# Nanobody recognition of a DUF1488 family protein

The target was a DUF1488 family protein from Alcaligenaceae.

Target sequence: MGVDESVKYQISPARIIFSFHTAENQKVIAQVSLYALERLVGRELRNADMCLEAYVLHKEAIHSVVLDRRGTSDSELITVTLPDVLKIKLTANEASLDAS

Starting nanobody, numbered sequentially along the chain: QVQLVESGGGVVQAGGSLRLSCAASGSIDRIVQMAWYRQAPGNVRRLVAAISLRMGITNYEDSVRGRFTISRDNAENTVSLQMNSLKPEDTAIYYCNVIAWLPDWGEFRESWGQGTQVTVSS

A model of the two together, with the target as the first chain:
Amino acid sequence: MGVDESVKYQISPARIIFSFHTAENQKVIAQVSLYALERLVGRELRNADMCLEAYVLHKEAIHSVVLDRRGTSDSELITVTLPDVLKIKLTANEASLDAS
Amino acid sequence: QVQLVESGGGVVQAGGSLRLSCAASGSIDRIVQMAWYRQAPGNVRRLVAAISLRMGITNYEDSVRGRFTISRDNAENTVSLQMNSLKPEDTAIYYCNVIAWLPDWGEFRESWGQGTQVTVSS
Repeated sequence: MGVDESVKYQISPARIIFSFHTAENQKVIAQVSLYALERLVGRELRNADMCLEAYVLHKEAIHSVVLDRRGTSDSELITVTLPDVLKIKLTANEASLDAS
Repeated sequence: QVQLVESGGGVVQAGGSLRLSCAASGSIDRIVQMAWYRQAPGNVRRLVAAISLRMGITNYEDSVRGRFTISRDNAENTVSLQMNSLKPEDTAIYYCNVIAWLPDWGEFRESWGQGTQVTVSS
């Protein structure tokens, strides 16, 4: 069985709340905003199913942001937001340039 | 439960091409993503490419972008990974992965293939 992570879509504001385990087997709970998800996939997300699909598609990058930020922030609930997603895209562009 | 059957692994020279295939069967109506992961010796399993089934959007690891193409067959139960311009660092065990959404539990459920070895020689 793969790791089945807890995930839920929540309104007001629209977001995905999720949990996962670190390599040290610590459970982390975090969330990602609708706008961050829309930026990651490049389209409007109009319902919960689309948001869940977008989360799953970019799950590893979203988790990486959470892990990076929890190392600089003690105990607060982390929300992956549009600024965090913009950092992901900048890093991807640098990697693409290196691969060329 | 989703059963996965992988094929297409093997040994190929650097610069060559290989095509992996993964057929899904069983309880497939809840699948939301199909993907390929790989694991080199001594490393963690990492995403190579994923495709969302309803939206048709792909996501690629940066090191394979432009060289690898994930695609879904018209039958909707098979995902393929076309690997071109292969490099020795692409050597790994490649695993097929599917994610299903279980709304009654509010959970995703993962299923994994057995893995297929891809070896790229210099």

Every structure and every effect on binding described here was a computational prediction, not a measurement.

## 1. S52A and E107S

What S52A and E107S produced was tighter predicted binding. In CDR2, alanine gave up the serine's hydrogen bond to target E53 but still packed against it. In CDR3, E107 had sat near the like-charged target D4, whereas serine only grazed that stretch. Relief of repulsion was a plausible cause, though neither mutation was tested alone. This candidate became the incumbent.

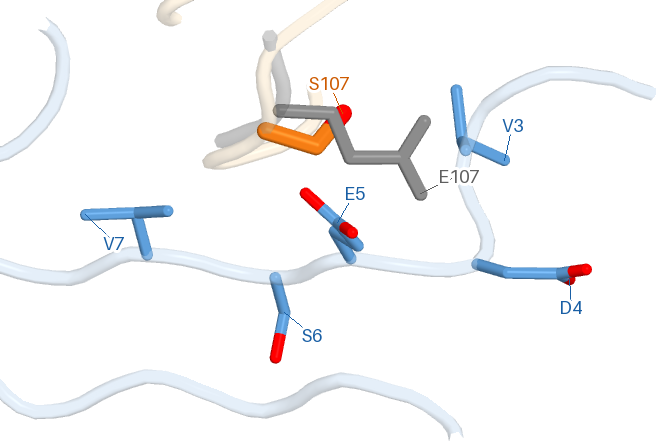
E107S beside target V3 to V7, with the old side chain gray, the new one orange and target residues blue. Only one of the repeated predictions is pictured each time, with dashes for its possible hydrogen bonds; the discussion ignores those that don't recur across predictions.

## 2. R54N, S107Y, R109S and E110D

The predicted outcome for R54N, S107Y, R109S and E110D, compared with the incumbent, was a wash. Binder positions 54 and 110 lost their salt bridges to target D49 and K59, and position 109 lost a faint contact. In return, N54 hydrogen-bonded to target E53 and Y107 packed on target S6. The exchanges may have cancelled, and the incumbent stayed.

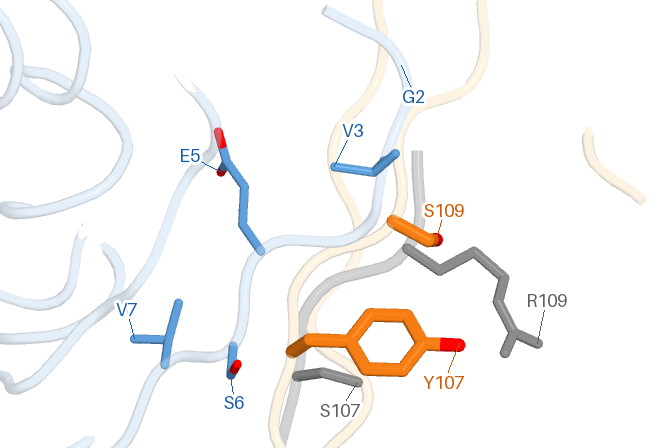
S107Y and R109S near target G2, V3, E5, S6 and V7.

## 3. L53I, T58P, N59E and G106K

L53I, T58P, N59E and G106K sent predicted binding sharply down, leaving no reliable model of the complex. In the incumbent, binder L53, N59 and G106 had hydrogen-bonded to target E53, L57 and V7, respectively, each bond involving backbone. Introducing proline or replacing glycine restricts the main chain and might have disturbed that geometry. None was kept.

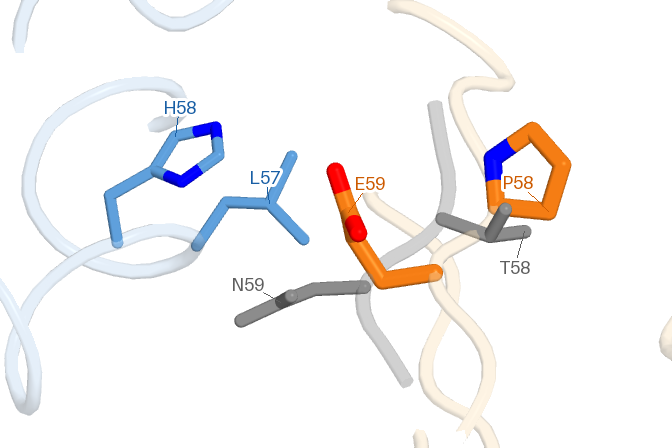
N59E and T58P beside target L57 and H58.

## 4. L53A, M55K, G106R and E110D

With L53A, M55K, G106R and E110D, the binder was predicted to grip the target far worse, and its placement became uncertain. Binder M55 had nestled among target L45, M50, E53 and A54. A charged lysine probably suited this largely nonpolar patch poorly, although the other mutations shared suspicion. The candidate was discarded.

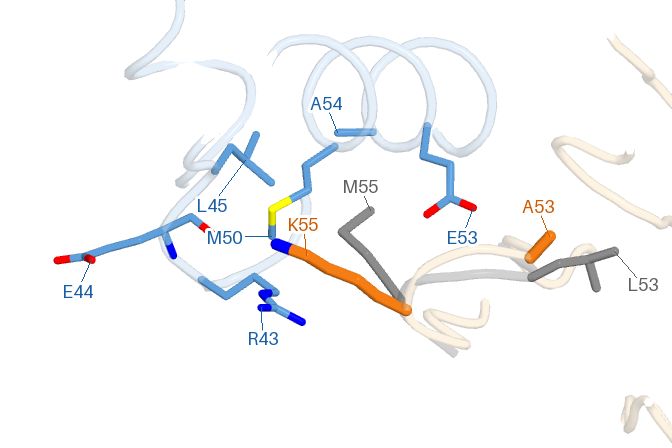
M55K and L53A, laid onto the incumbent's pose, near target R43, L45, M50, E53 and A54.

## 5. R54S and M55L

Relative to the incumbent, R54S and M55L made a much poorer predicted binder, with no dependable bound structure. Serine could not preserve the salt bridge to target D49, and leucine put a branched side chain against target L45 and M50. Yet candidate 2 had tolerated losing that bridge, and leucine remained hydrophobic, so the contacts left the drop unexplained. The incumbent stood.

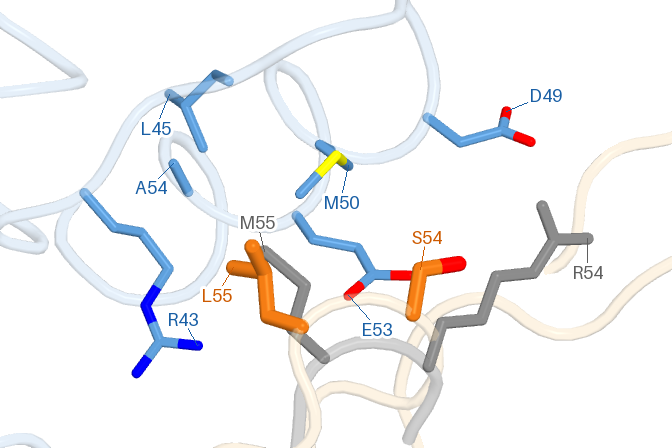
M55L and R54S near target L45, D49, M50, E53 and A54.

## 6. M55L, W101A, F108A and R109E

What M55L, W101A, F108A and R109E produced was far weaker predicted binding, without a trustworthy docking arrangement. In CDR3, W101 and F108 had covered target V7 and L52, with F108 also reaching Y55 and V56. Removing both rings plausibly left this hydrophobic surface bare, while E109 added negative charge near an acidic stretch. The set was rejected.

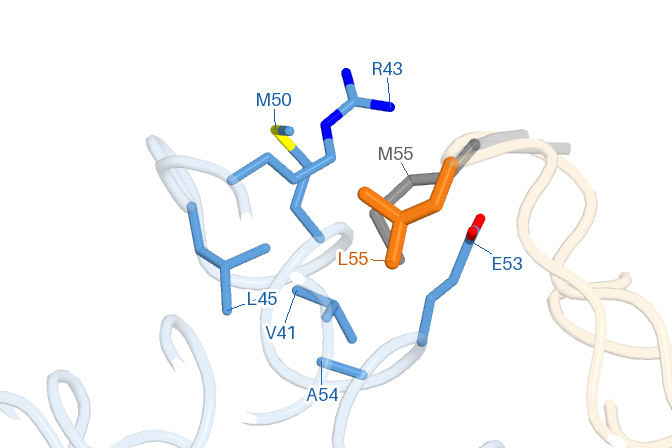
M55L among target V41, R43, L45, M50, E53 and A54.

## 7. V32L, R54S, W101A and E110N

For V32L, R54S, W101A and E110N, the predicted outcome was a gain over the incumbent. In CDR1, valine had only brushed target E53, but the longer leucine packed on both L52 and E53. Binder A101 made no lasting contact, while binder W105 newly packed on target K8 and Y9. The salt bridges at binder 54 and 110 vanished, and the N110 backbone hydrogen-bonded to target D4.

Fresh packing may have outweighed the losses. R54S and W101A, each previously part of a losing candidate, were evidently tolerable in this combination. All four passed into the new incumbent.

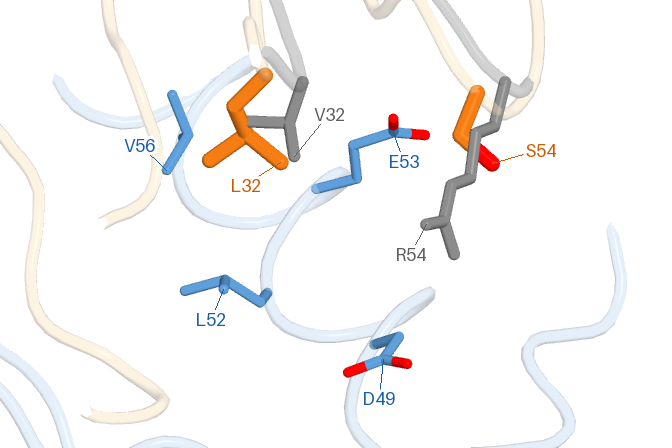
V32L and R54S near target D49, L52, E53 and V56.

## 8. L32F, I51V and F108Y

L32F, I51V and F108Y brought predicted binding far below the incumbent's. Binder F108 had packed on target E5, V7, L52 and V56 while pairing its backbone with D4 and E5. Tyrosine hydrogen-bonded to target E5 and K59 but lost that pairing and the L52 contact. Binder F32 also left L52, and V51 lost a marginal contact. The new polar bonds apparently could not compensate, and the incumbent remained.

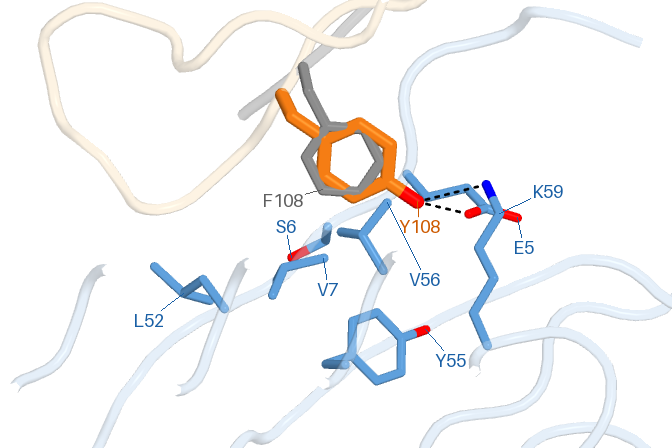
F108Y among target E5, V7, L52, V56 and K59.

## 9. I57L, G106R and S107A

With I57L, G106R and S107A, the binder was expected to hold the target less well. Leucine at binder 57 kept target V41 and R43 but lost target L57. Binder R106 retained the backbone bond to target V7, and A107 packed on target V3. Elsewhere, binder Q33, N59 and W105 each shed packing, suggesting a diffuse loosening. Nothing was carried forward.

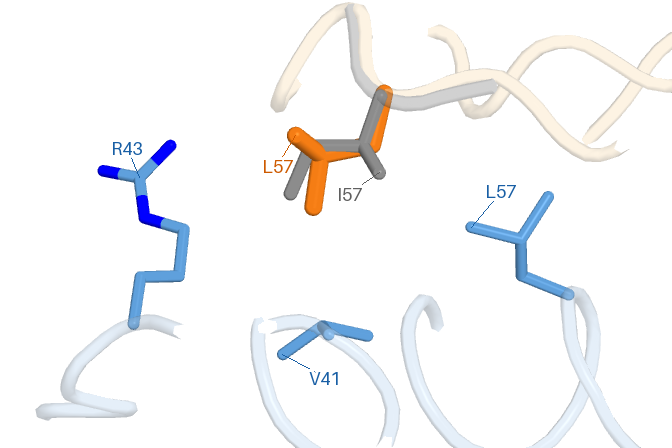
Binder I57L beside target V41, R43 and L57.

## 10. S107P, F108L and N110D

S107P, F108L and N110D made a poorer predicted binder than the incumbent, and the pose shifted. Binder P107 made only glancing contacts. L108 still packed on target V7 and V56 but no longer on E5 or L52, and the backbone bonds from binder 108 and 110 to target D4 disappeared. Leucine seemed an incomplete substitute for the ring, and aspartate may have been unwelcome near target acids. The candidate was dropped.

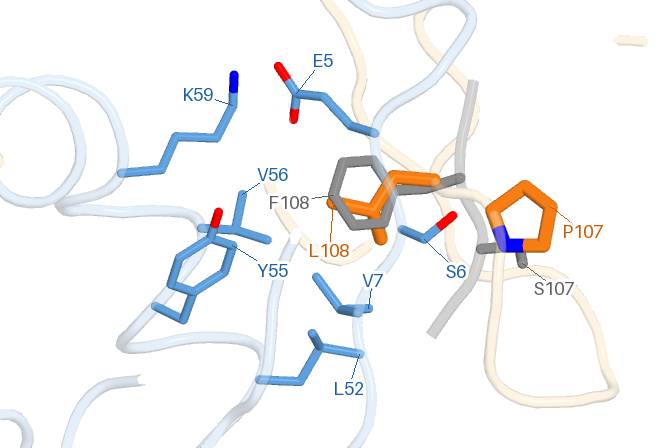
F108L and S107P near target E5, S6, V7, L52 and V56.

## 11. L32Y, N59Q and F108Y

What L32Y, N59Q and F108Y yielded was much weaker predicted binding. Binder Y32 added contact with target V56, but the longer amide of Q59 lost the hydrogen bond to the target L57 backbone and the packing on H58. Y108 again forfeited backbone pairing, and left target L52 and V56, suggesting that its hydroxyl drew the ring toward polar partners such as E5. The incumbent was retained.

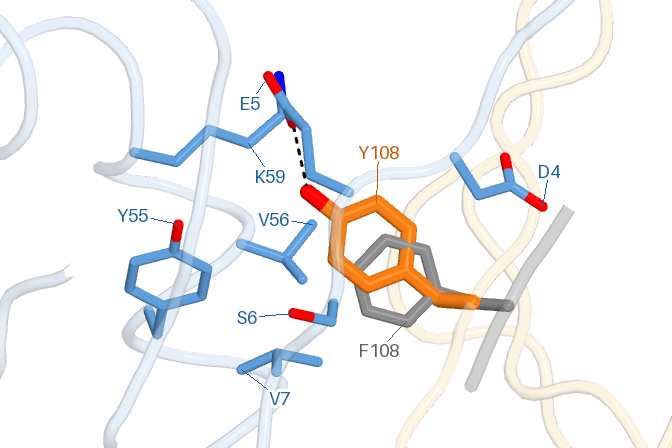
F108Y near target D4, E5, V7, V56 and K59.

## 12. Q33V and F108G

Against the incumbent, the predicted result of Q33V and F108G was a loss. In CDR1, V33 kept target V56 and exchanged L57 for E53. G108, lacking a side chain, merely skimmed target V7. The binder shifted and formed a backbone bond from G106 to target Y9, which presumably did not replace the ring's packing. Neither mutation was adopted.

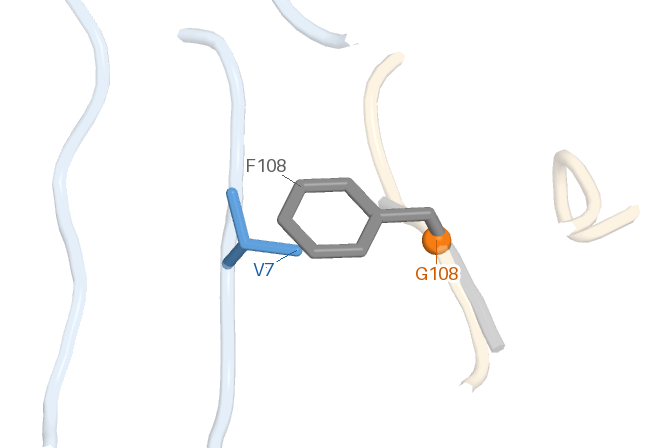
F108G beside target V7, with the old binder laid onto the new pose.

## 13. A50P, N59Y, L102F and F108S

A50P, N59Y, L102F and F108S moved predicted binding down. In CDR2, P50 packed on target L57 and Y59 preserved the asparagine's contacts. In CDR3, however, F102 lost the leucine's hold on target V3, and small, polar S108 scarcely reached the target. With the pose also shifting, the damage probably lay in CDR3. The incumbent stayed.

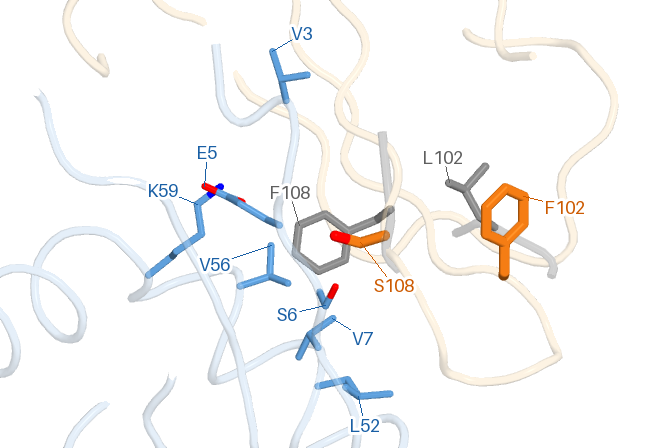
F108S and L102F near target V3, E5, V7, L52 and V56.

## 14. L32E, S54T, T58N and F108I

With L32E, S54T, T58N and F108I, the modelled grip was far worse, and no credible complex emerged. Glutamate at binder 32 would have put an acid beside target E53, where leucine had packed, and isoleucine at 108 lacked the ring's reach. Either could have contributed, as could the CDR2 mutations. All were discarded.

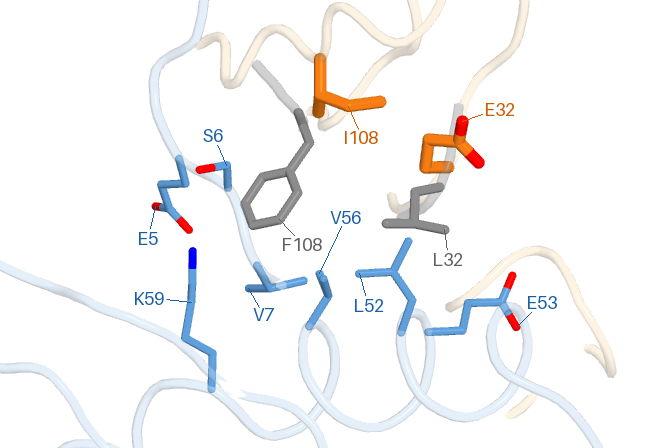
F108I and L32E, laid onto the incumbent's pose, near target V7, L52, E53 and V56.

## 15. L32N, S54Y, F108R and N110Y

Relative to the incumbent, L32N, S54Y, F108R and N110Y gave a far poorer predicted binder. Binder Y54 hydrogen-bonded to target N47 and packed on M50, while Y110 bonded to target E5. But polar N32 and charged R108 all but withdrew from the target, including L52. Peripheral gains apparently could not offset the lost hydrophobic cover, and the incumbent held.

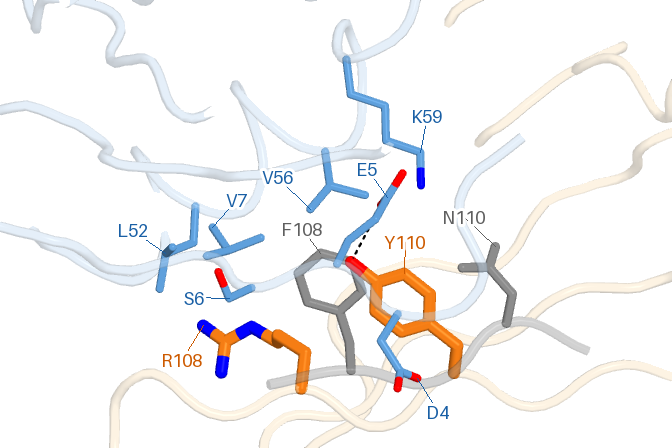
F108R and N110Y near target D4, E5, V7, L52 and V56.

## 16. M55L, I57A and N110H

What M55L, I57A and N110H produced was stronger predicted binding. Binder L55 kept the methionine's contacts and added packing and a backbone hydrogen bond with target R43. Binder A57 released target R43 and L57 but kept V41, and H110 preserved the backbone bond to target D4. Target E53 gained a salt bridge from binder R30 and a hydrogen bond from S54.

M55L had appeared in losing candidates that retained I57, so the smaller neighbor may have let CDR2 settle closer, though no variant isolated this. All three mutations were kept.

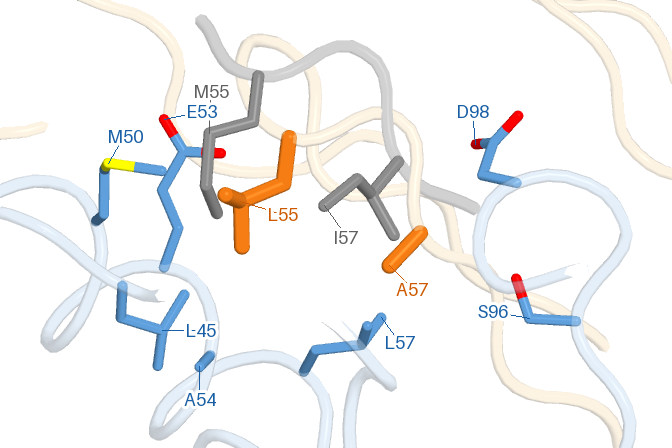
M55L and I57A near target L45, M50, E53, A54 and L57.

## What the predictions favored

Candidate 16 was the best design, with a confidently modelled interface and far better predicted binding than the start. It carried V32L, S52A, R54S, M55L, I57A, W101A, E107S and E110H.

Final nanobody: QVQLVESGGGVVQAGGSLRLSCAASGSIDRILQMAWYRQAPGNVRRLVAAIALSLGATNYEDSVRGRFTISRDNAENTVSLQMNSLKPEDTAIYYCNVIAALPDWGSFRHSWGQGTQVTVSS

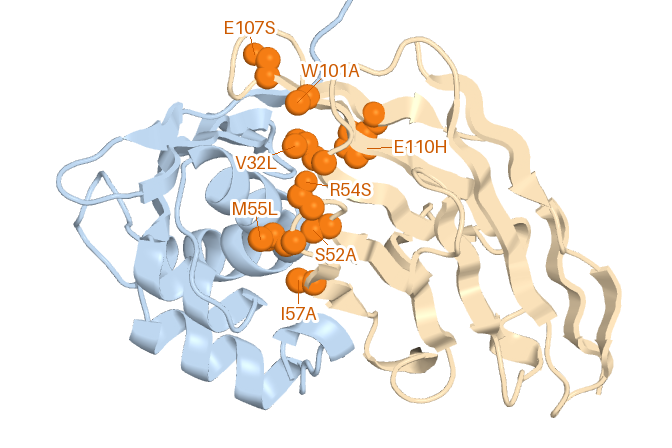
The final complex, with the target pale blue, the binder pale orange and side chains that differ from the start as orange spheres.

The predictions favored hydrophobic cover of target V7, L52 and V56, supplied by binder F108 with L32 and W105 alongside. Every candidate replacing F108 or L32 lost, although always with other mutations present. They also favored CDR3 backbone bonds to target D4, E5 and V7, with glycine at binder 106 and uncharged residues at 107 and 110.

Along the target's helical face, the preferred arrangement was a hydrophobic binder residue 55 against L45, M50 and A54, with leucine succeeding beside a small residue 57. Binder R30 and S54 supplied polar partners for target D49 and E53, and binder N59 bonded to the target L57 backbone. The changes to avoid were acids near target D4 or E53, polar or bulkier replacements for binder L32, and any trade of the F108 ring's packing for peripheral hydrogen bonds.